# Reviewing a minibinder against histone H1

The target is histone H1 from Agaricomycetidae fungi, a protein that binds the linker DNA between nucleosomes. The binder is a helical miniprotein of 64 residues.

Target sequence: MTAPKKNSATTSKAKTTSGKSHAASHPSWIDMIKECIASHPDDARTGVSRPAIKKFVESKYKIDVNASTNSQLNRAITSGSEKKIFVLPKGPSGKVKLAPKVSHDAAKEVSR

Starting binder: NDEEEAALIALMPERGEIYGKIQNRFWEIEDRLDDRLSDRNARLLYRTYDRTMRIIRRIIFAPQ

Here is the predicted structure of the unmutated complex.
């Protein structure tokens, strides 16, 4: 009489892939903000506001809007501005535009 | 500072919700005023918001 060696795990419930945010598949906040600006051409001249961005992402990506997402939105705006993706012409708390490709300004302060 | 703010919101979620509601109301007011103000006055409004919210954050998340 020997012990059987068959140890196949046959009853494990393997439905672990529940709907995580990976399944919701939203882009980075910077990319969502860019998409929002592109979707609002009437605001392209003045910029889009933070309420407009929040409404866009809630509607399209079903992201819950709350104080935590307010912080994520602000971090993305700051990071995108540092990377020259966004411009905030009226300051860091103002509306957000896509950075233009341009310039005719010869600012020599940045040399060194 | 955004990291410190996020940590406070996670540590005190009920206070974070109050803070977020205040942020939302200011952002909505600023959005409606921005295109009715001169650029100079709009920048003043946004700077005033920044100073006010720093004080409000300190009050809302103060230790008891």
């Amino acid at each position: 009489m020997t012990a059987p060696k068959k140890n196949s795990a046959t009853t494990s419930k393997a439905k672990t892939t529940s709907g995580k945010s990976h399944a919701a598949s939203h882009p980075s906040w910077i990319d969502m903000i860019k998409e929002c600006i592109a979707s609002h051409p009437d605001d392209a001249r003045t910029g889009v506001s933070r309420p407009a961005i929040k409404k866009f992402v809630e509607s399209k990506y079903k992201i819950d809007v709350n104080a935590s997402t307010n912080s994520q939105l602000n971090r993305a705006i700051t990071s995108g501005s540092e990377k020259k993706i966004f411009v905030l012409p009226k300051g860091p708390s103002g509306k957000v535009k896509l950075a233009p490709k341009v310039s005719h300004d010869a600012a020599k302060e940045v040399s060194r | 500072n955004d990291e410190e703010e996020a940590a406070l919101i996670a540590l005190m979620p009920e206070r974070g919700e109050i803070y977020g509601k205040i942020q939302n109301r200011f952002w909505e007011i600023e959005d409606r005023l921005d295109d009715r103000l001169s650029d100079r006055n709009a920048r003043l409004l946004y700077r005033t918001y920044d100073r006010t919210m720093r004080i409000i954050r300190r009050i809302i998340f103060a230790p008891q």

The site spans target helices bearing R50, P51, K54 and the stretch from A67 to T78, plus loops bearing S49 and P89 to K95. It is rich in basic and polar side chains. Every structure and binding effect described here is computed, not measured. The starting binder is the first lead.

## 1. E3→R + N24→Q

Binder E3, in helix 1, grazes target R75, while N24, in helix 2, hydrogen-bonds to target K54 and N70. The pair is predicted to be very harmful. Q24 keeps K54 but loses N70, perhaps because the longer amide fits poorly between them. R3 also puts a positive charge near target R75, so either mutation could be responsible.

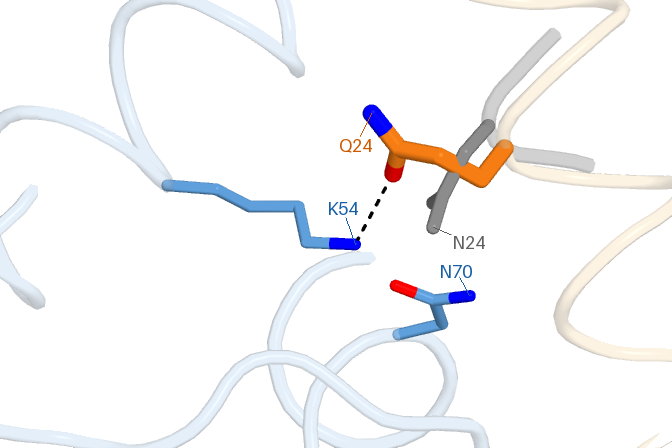
N24→Q beside target K54 and N70, with the old side chain gray, the new one orange and target residues blue. Each close-up shows one of several predicted models, with close polar atoms joined by dashes; the discussion ignores those that don't recur across predictions.

## 2. M12→Y + R43→K + T48→I

In binder helix 3, R43 hydrogen-bonds to the backbone of target P89 and rests against K90. Loop residue M12 and helix 3's T48 have no lasting target contact. Predicted affinity falls sharply, and the variant cannot be placed reliably. Lysine may not reproduce arginine's backbone bond, though the other mutations could disturb the binder's fold.

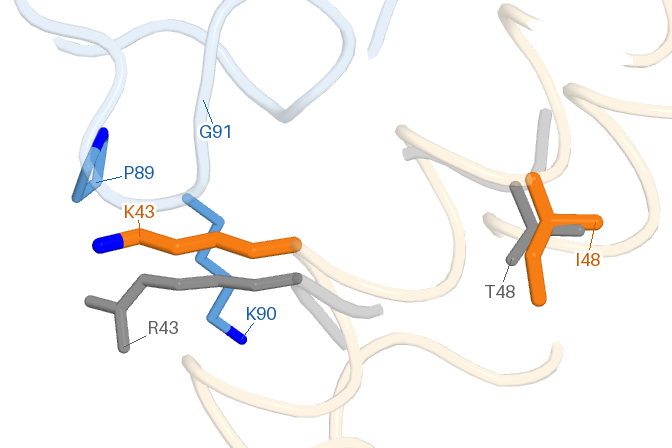
R43→K + T48→I overlaid on the earlier pose, near target P89, K90 and G91.

## 3. D2→W + D34→Y

Binder D2 lies against target R75. D34, in helix 2, forms a salt bridge with target K90 and touches K95. These mutations are expected to hurt badly, and no dependable pose emerges. Both replace an acid with a bulky aromatic, probably sacrificing attraction to basic neighbors.

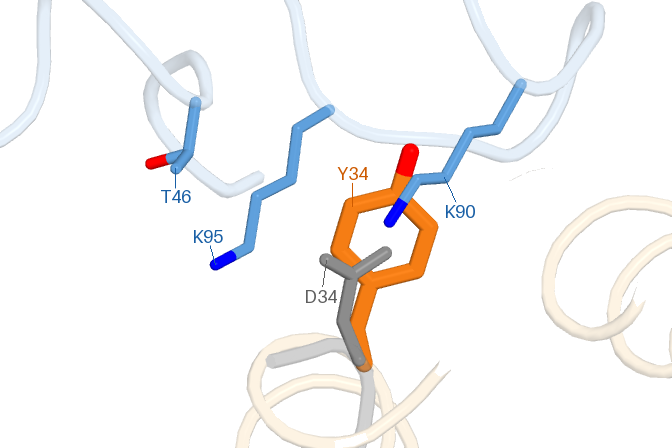
D34→Y superimposed on the earlier pose, with target T46, K90 and K95.

## 4. G20→N + N24→D + Y46→L

Binder G20, in helix 2, only brushes target A67 and N70, and N24 bonds to K54 and N70. Y46, in helix 3, covers target K90, S93 and G94. Here predicted affinity falls.

N20 meets A67 and bonds to N70, D24 forms a salt bridge with K54, and L46 keeps tyrosine's partners. However, position 24 loses N70 and binder W27 loses K54, which may outweigh the gains.

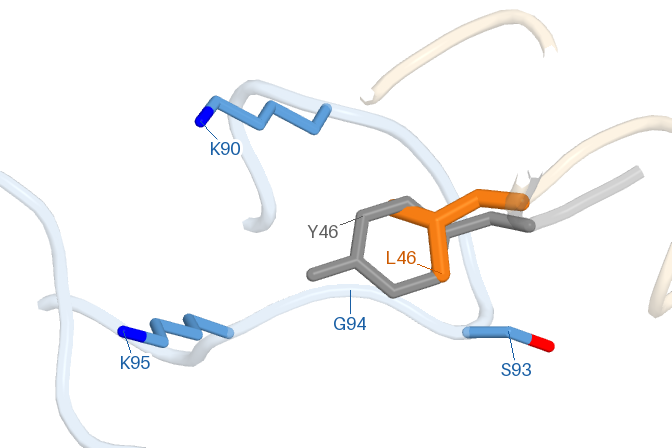
Y46→L against target K90, S93, G94 and K95.

## 5. E30→R + D50→Y

Binder E30 in helix 2 and D50 in helix 3 both sit at the fringe of target S93. The combination is predicted to be harmful. R30 bonds to S93 and the binder backbone gains bonds to target K90, while Y50 finds no stable partner. Binder W27 picks up S93 but leaves target K54, N70 and N74, suggesting that its original seat is worth more than the new loop contacts.

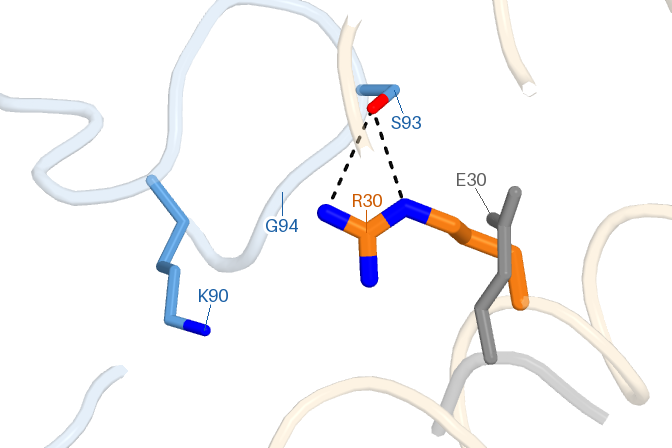
E30→R near target K90, S93 and G94.

## 6. E17→K + D31→E + R43→W

Binder E17, in helix 2, skims target A67. D31, farther along, hydrogen-bonds to target S49 and pairs with K95, while R43 holds the P89 backbone. The set is expected to hurt severely, and the pose becomes uncertain. Possible causes include added positive charge at 17, an overlong acid at 31 and a rigid ring replacing arginine's flexible reach.

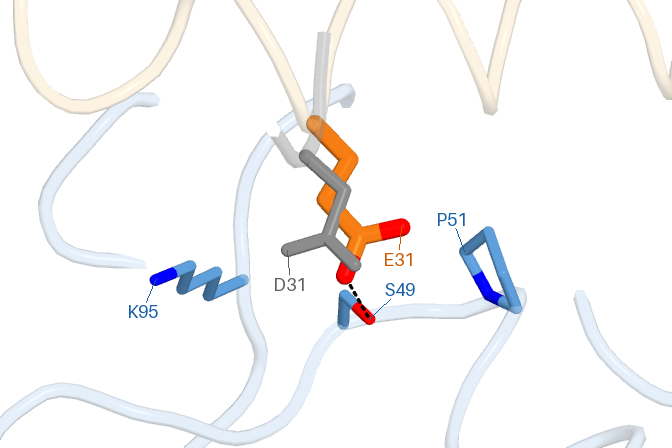
D31→E with target S49, P51 and K95.

## 7. E3→D + Y46→W

Binder E3 is marginally in touch with target R75, and Y46 lies across K90, S93 and G94. Predicted affinity falls with this pair. D3 gains a salt bridge to R75, but W46 contacts target P92 and S93, giving up K90 and G94. The larger ring probably fits this loop less well.

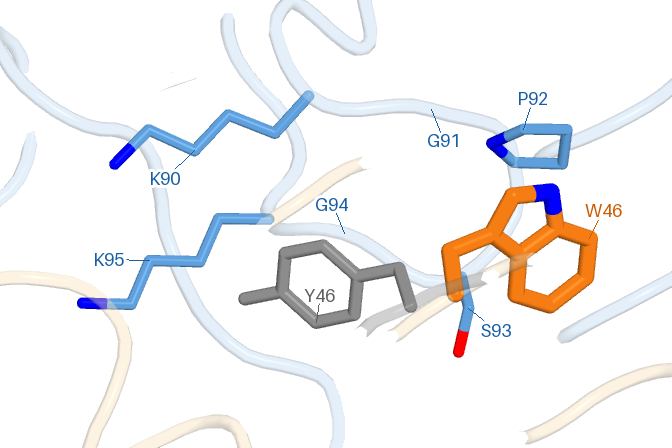
Y46→W beside the target loop from K90 to K95.

## 8. E5→D + D31→Y

Binder E5, in helix 1, grazes target S71, while D31 engages S49 and K95. A large fall in affinity is predicted. D5 behaves much as before. Y31 still leans on S49 but loses both the hydrogen bond and the salt bridge, making it the likelier cause.

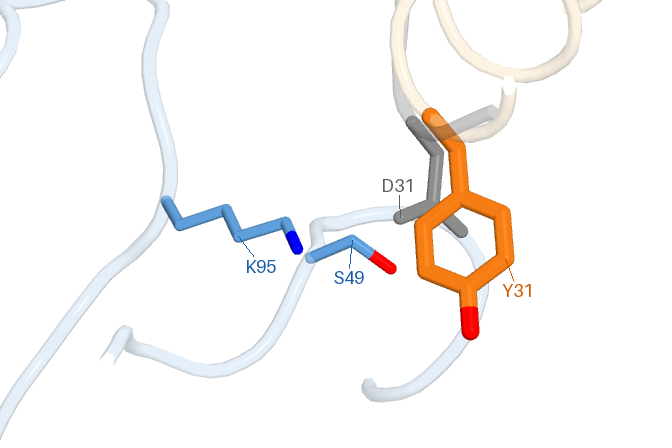
D31→Y next to target S49 and K95.

## 9. D34→L + D39→E

Binder D34 and D39 form salt bridges with target K90 from helices 2 and 3. Changing both is predicted to be very harmful, and no convincing complex results. Leucine cannot pair with lysine's charge, and the longer glutamate may be poorly placed to compensate.

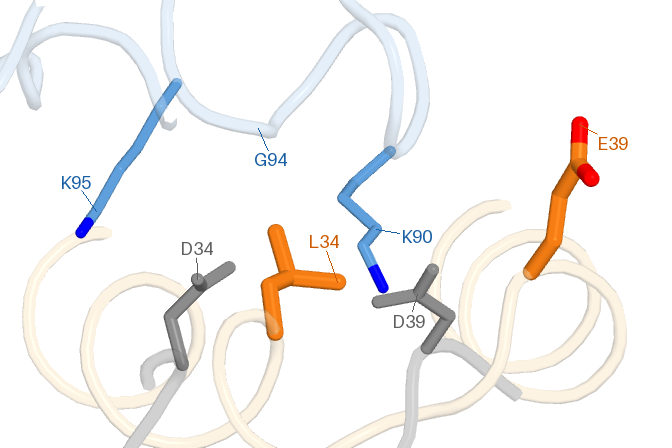
D34→L + D39→E around target K90, G94 and K95.

## 10. I9→A + E17→Q + Q23→R

Binder I9, in helix 1, rests on target A67, which E17 only brushes. Q23, in helix 2, hydrogen-bonds to target N70. Predicted affinity falls steeply, with no trustworthy pose. Alanine may be too short to cover A67, and the other mutations make the binder less negative against a basic target.

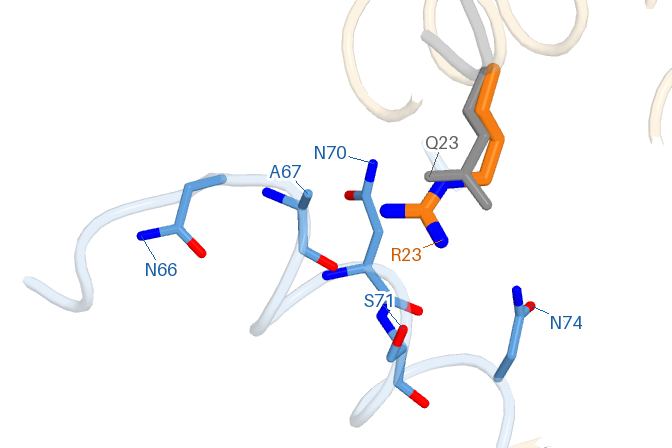
Q23→R overlaid on the earlier pose, with target N66, A67, N70, S71 and N74.

## 11. G20→A + T52→I

Binder G20 makes only glancing contact with target A67 and N70, and T52, in helix 3, has no lasting partner. The pair is predicted to be helpful, and this variant becomes the current lead.

A20 settles against A67, while I52 stays out of the interface. Binder E17 gains a bond to the A67 backbone, and D35 a salt bridge with target K95. The added methyl plausibly fills a small gap, and both new residues favor helices more than the old ones, so the credit cannot be divided.

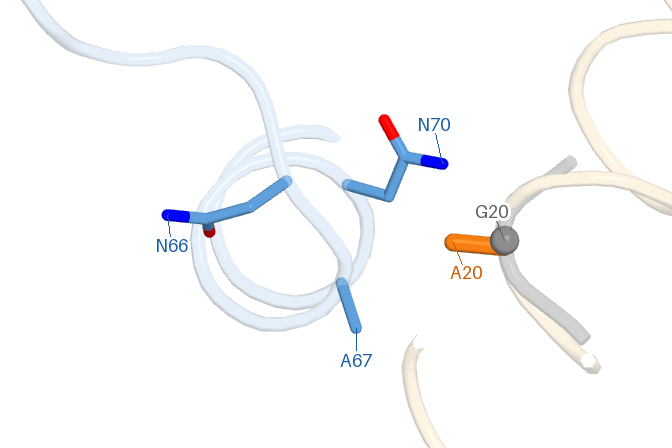
G20→A near target N66, A67 and N70.

## 12. A20→E + Q23→M

In the current lead, A20 touches target A67 and Q23 bonds to N70. Replacing them is expected to hurt greatly, and the variant has no reliable placement. Glutamate may be too large and charged for the spot beside A67, while methionine lacks glutamine's hydrogen-bonding amide.

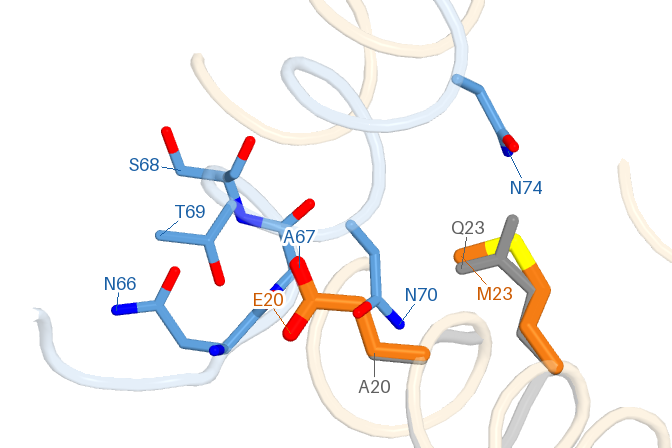
A20→E + Q23→M superimposed on the earlier pose, facing target N66 to N70 and N74.

## 13. I9→V + L11→A + Y49→M

Binder I9 contacts target A67, nearby L11 has no regular target partner, and Y49, in helix 3, rests on target S93. Predicted affinity rises, and the current lead takes on all three mutations.

V9 keeps A67, while neither A11 nor M49 holds a target contact. Binder D2 now reaches target N74, and E5 hydrogen-bonds to it. Smaller side chains may let helix 1 sit more favorably, although no mutation is tested alone.

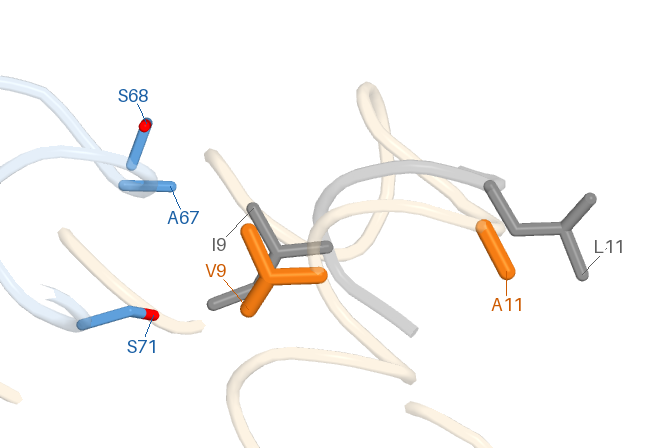
I9→V + L11→A near target A67, S68 and S71.

## 14. A20→S + D31→K + D34→E

Binder A20 sits on target A67, D31 engages S49 and K95, and D34 pairs with K90 while touching K95. This set is expected to hurt. S20 keeps A67, E34 forms salt bridges with K90 and K95, and binder E28 gains target P51. But K31 hardly reaches S49 and loses K95, and binder E5 releases target N74. The charge reversal at 31 is the likeliest liability.

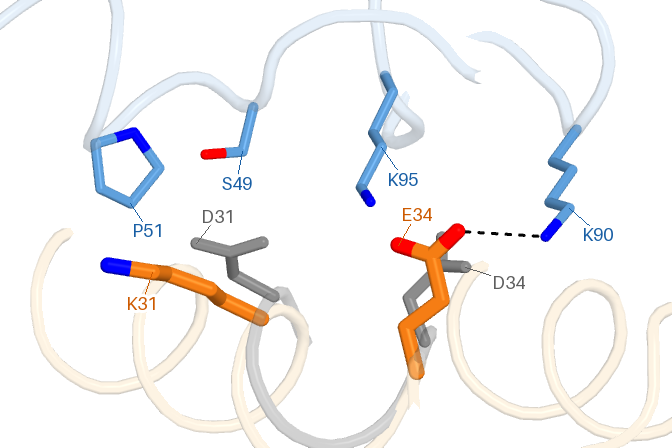
D31→K + D34→E with target S49, P51, K90 and K95.

## 15. R43→Q + Y46→F

Binder R43 holds target P89 and K90, and Y46 covers K90, S93 and G94. The pair is predicted to be strongly harmful. Q43 preserves arginine's contacts, F46 loses S93, and binder E5 loses target N74. Meanwhile binder E30 bonds to S93, and the binder backbone to K90. Tyrosine's hydroxyl may matter, but these contacts do not explain so large a drop.

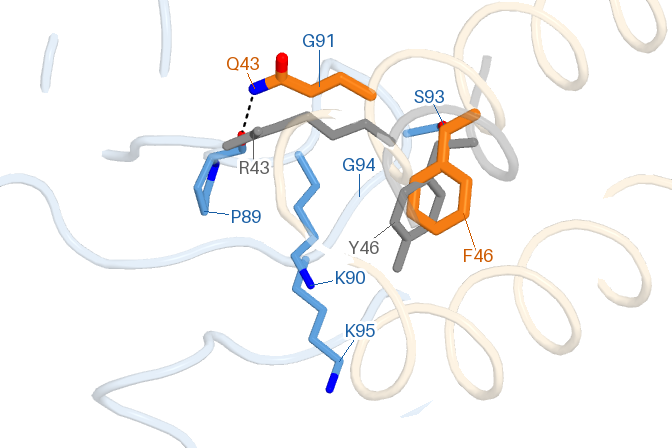
R43→Q + Y46→F along target P89 to G91 and S93 to K95.

## 16. Q23→T + R43→Q

Binder Q23 hydrogen-bonds to target N70, and R43 to the P89 backbone. Predicted affinity falls a long way. T23 scarcely reaches N70, Q43 keeps K90 but this time misses P89, and binder E5 again loses target N74. The shorter side chains probably weaken anchors on both sides of the site.

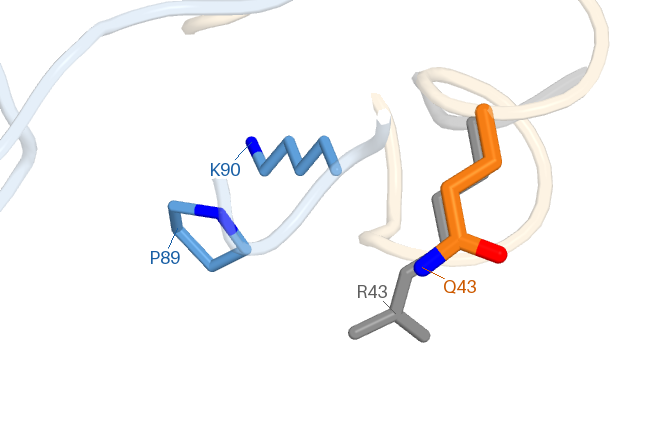
R43→Q beside target P89 and K90.

## The final design and what the target favors

The best design is variant 13, carrying I9→V + L11→A + G20→A + Y49→M + T52→I. Its predicted binding is far better than the starting binder's, and its interface is modelled with confidence.

Final binder: NDEEEAALVAAMPERGEIYAKIQNRFWEIEDRLDDRLSDRNARLLYRTMDRIMRIIRRIIFAPQ

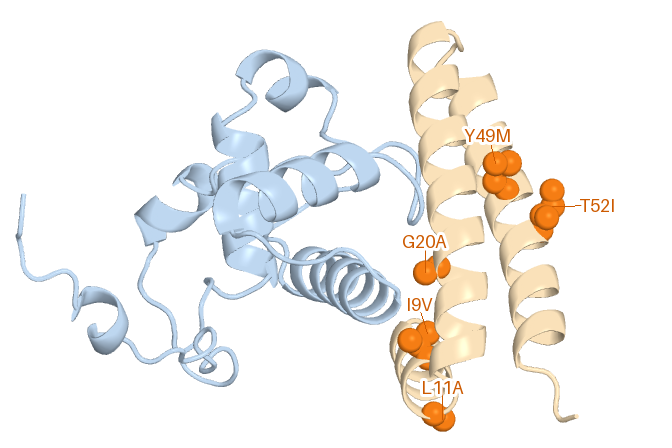
The final complex, with the target pale blue, the binder pale orange and mutated side chains as orange spheres.

The predictions favor acids facing the target's loop lysines: binder D34 and D39 at K90, and D31 and D35 at K95. Binder R43 and Y46 grip the same loop through its backbone and surface. Binder W27, never mutated, lies among target R50, P51, K54, N70, L73 and N74, flanked by the amides of Q23 and N24, which bond to N70. Target A67 appears to suit compact nonpolar partners, valine at binder position 9 and alanine at 20. Binder D2 and E5 extend the interface to target N74, R75 and T78.

The predictions disfavor removing the acids at 31 and 34, replacing Q23, N24, R43 or Y46 even with similar residues, and gaining contacts at the expense of W27's seat. Because every variant combines mutations, these preferences are inferences. The predicted gains come from modest changes that leave the central polar and aromatic anchors intact.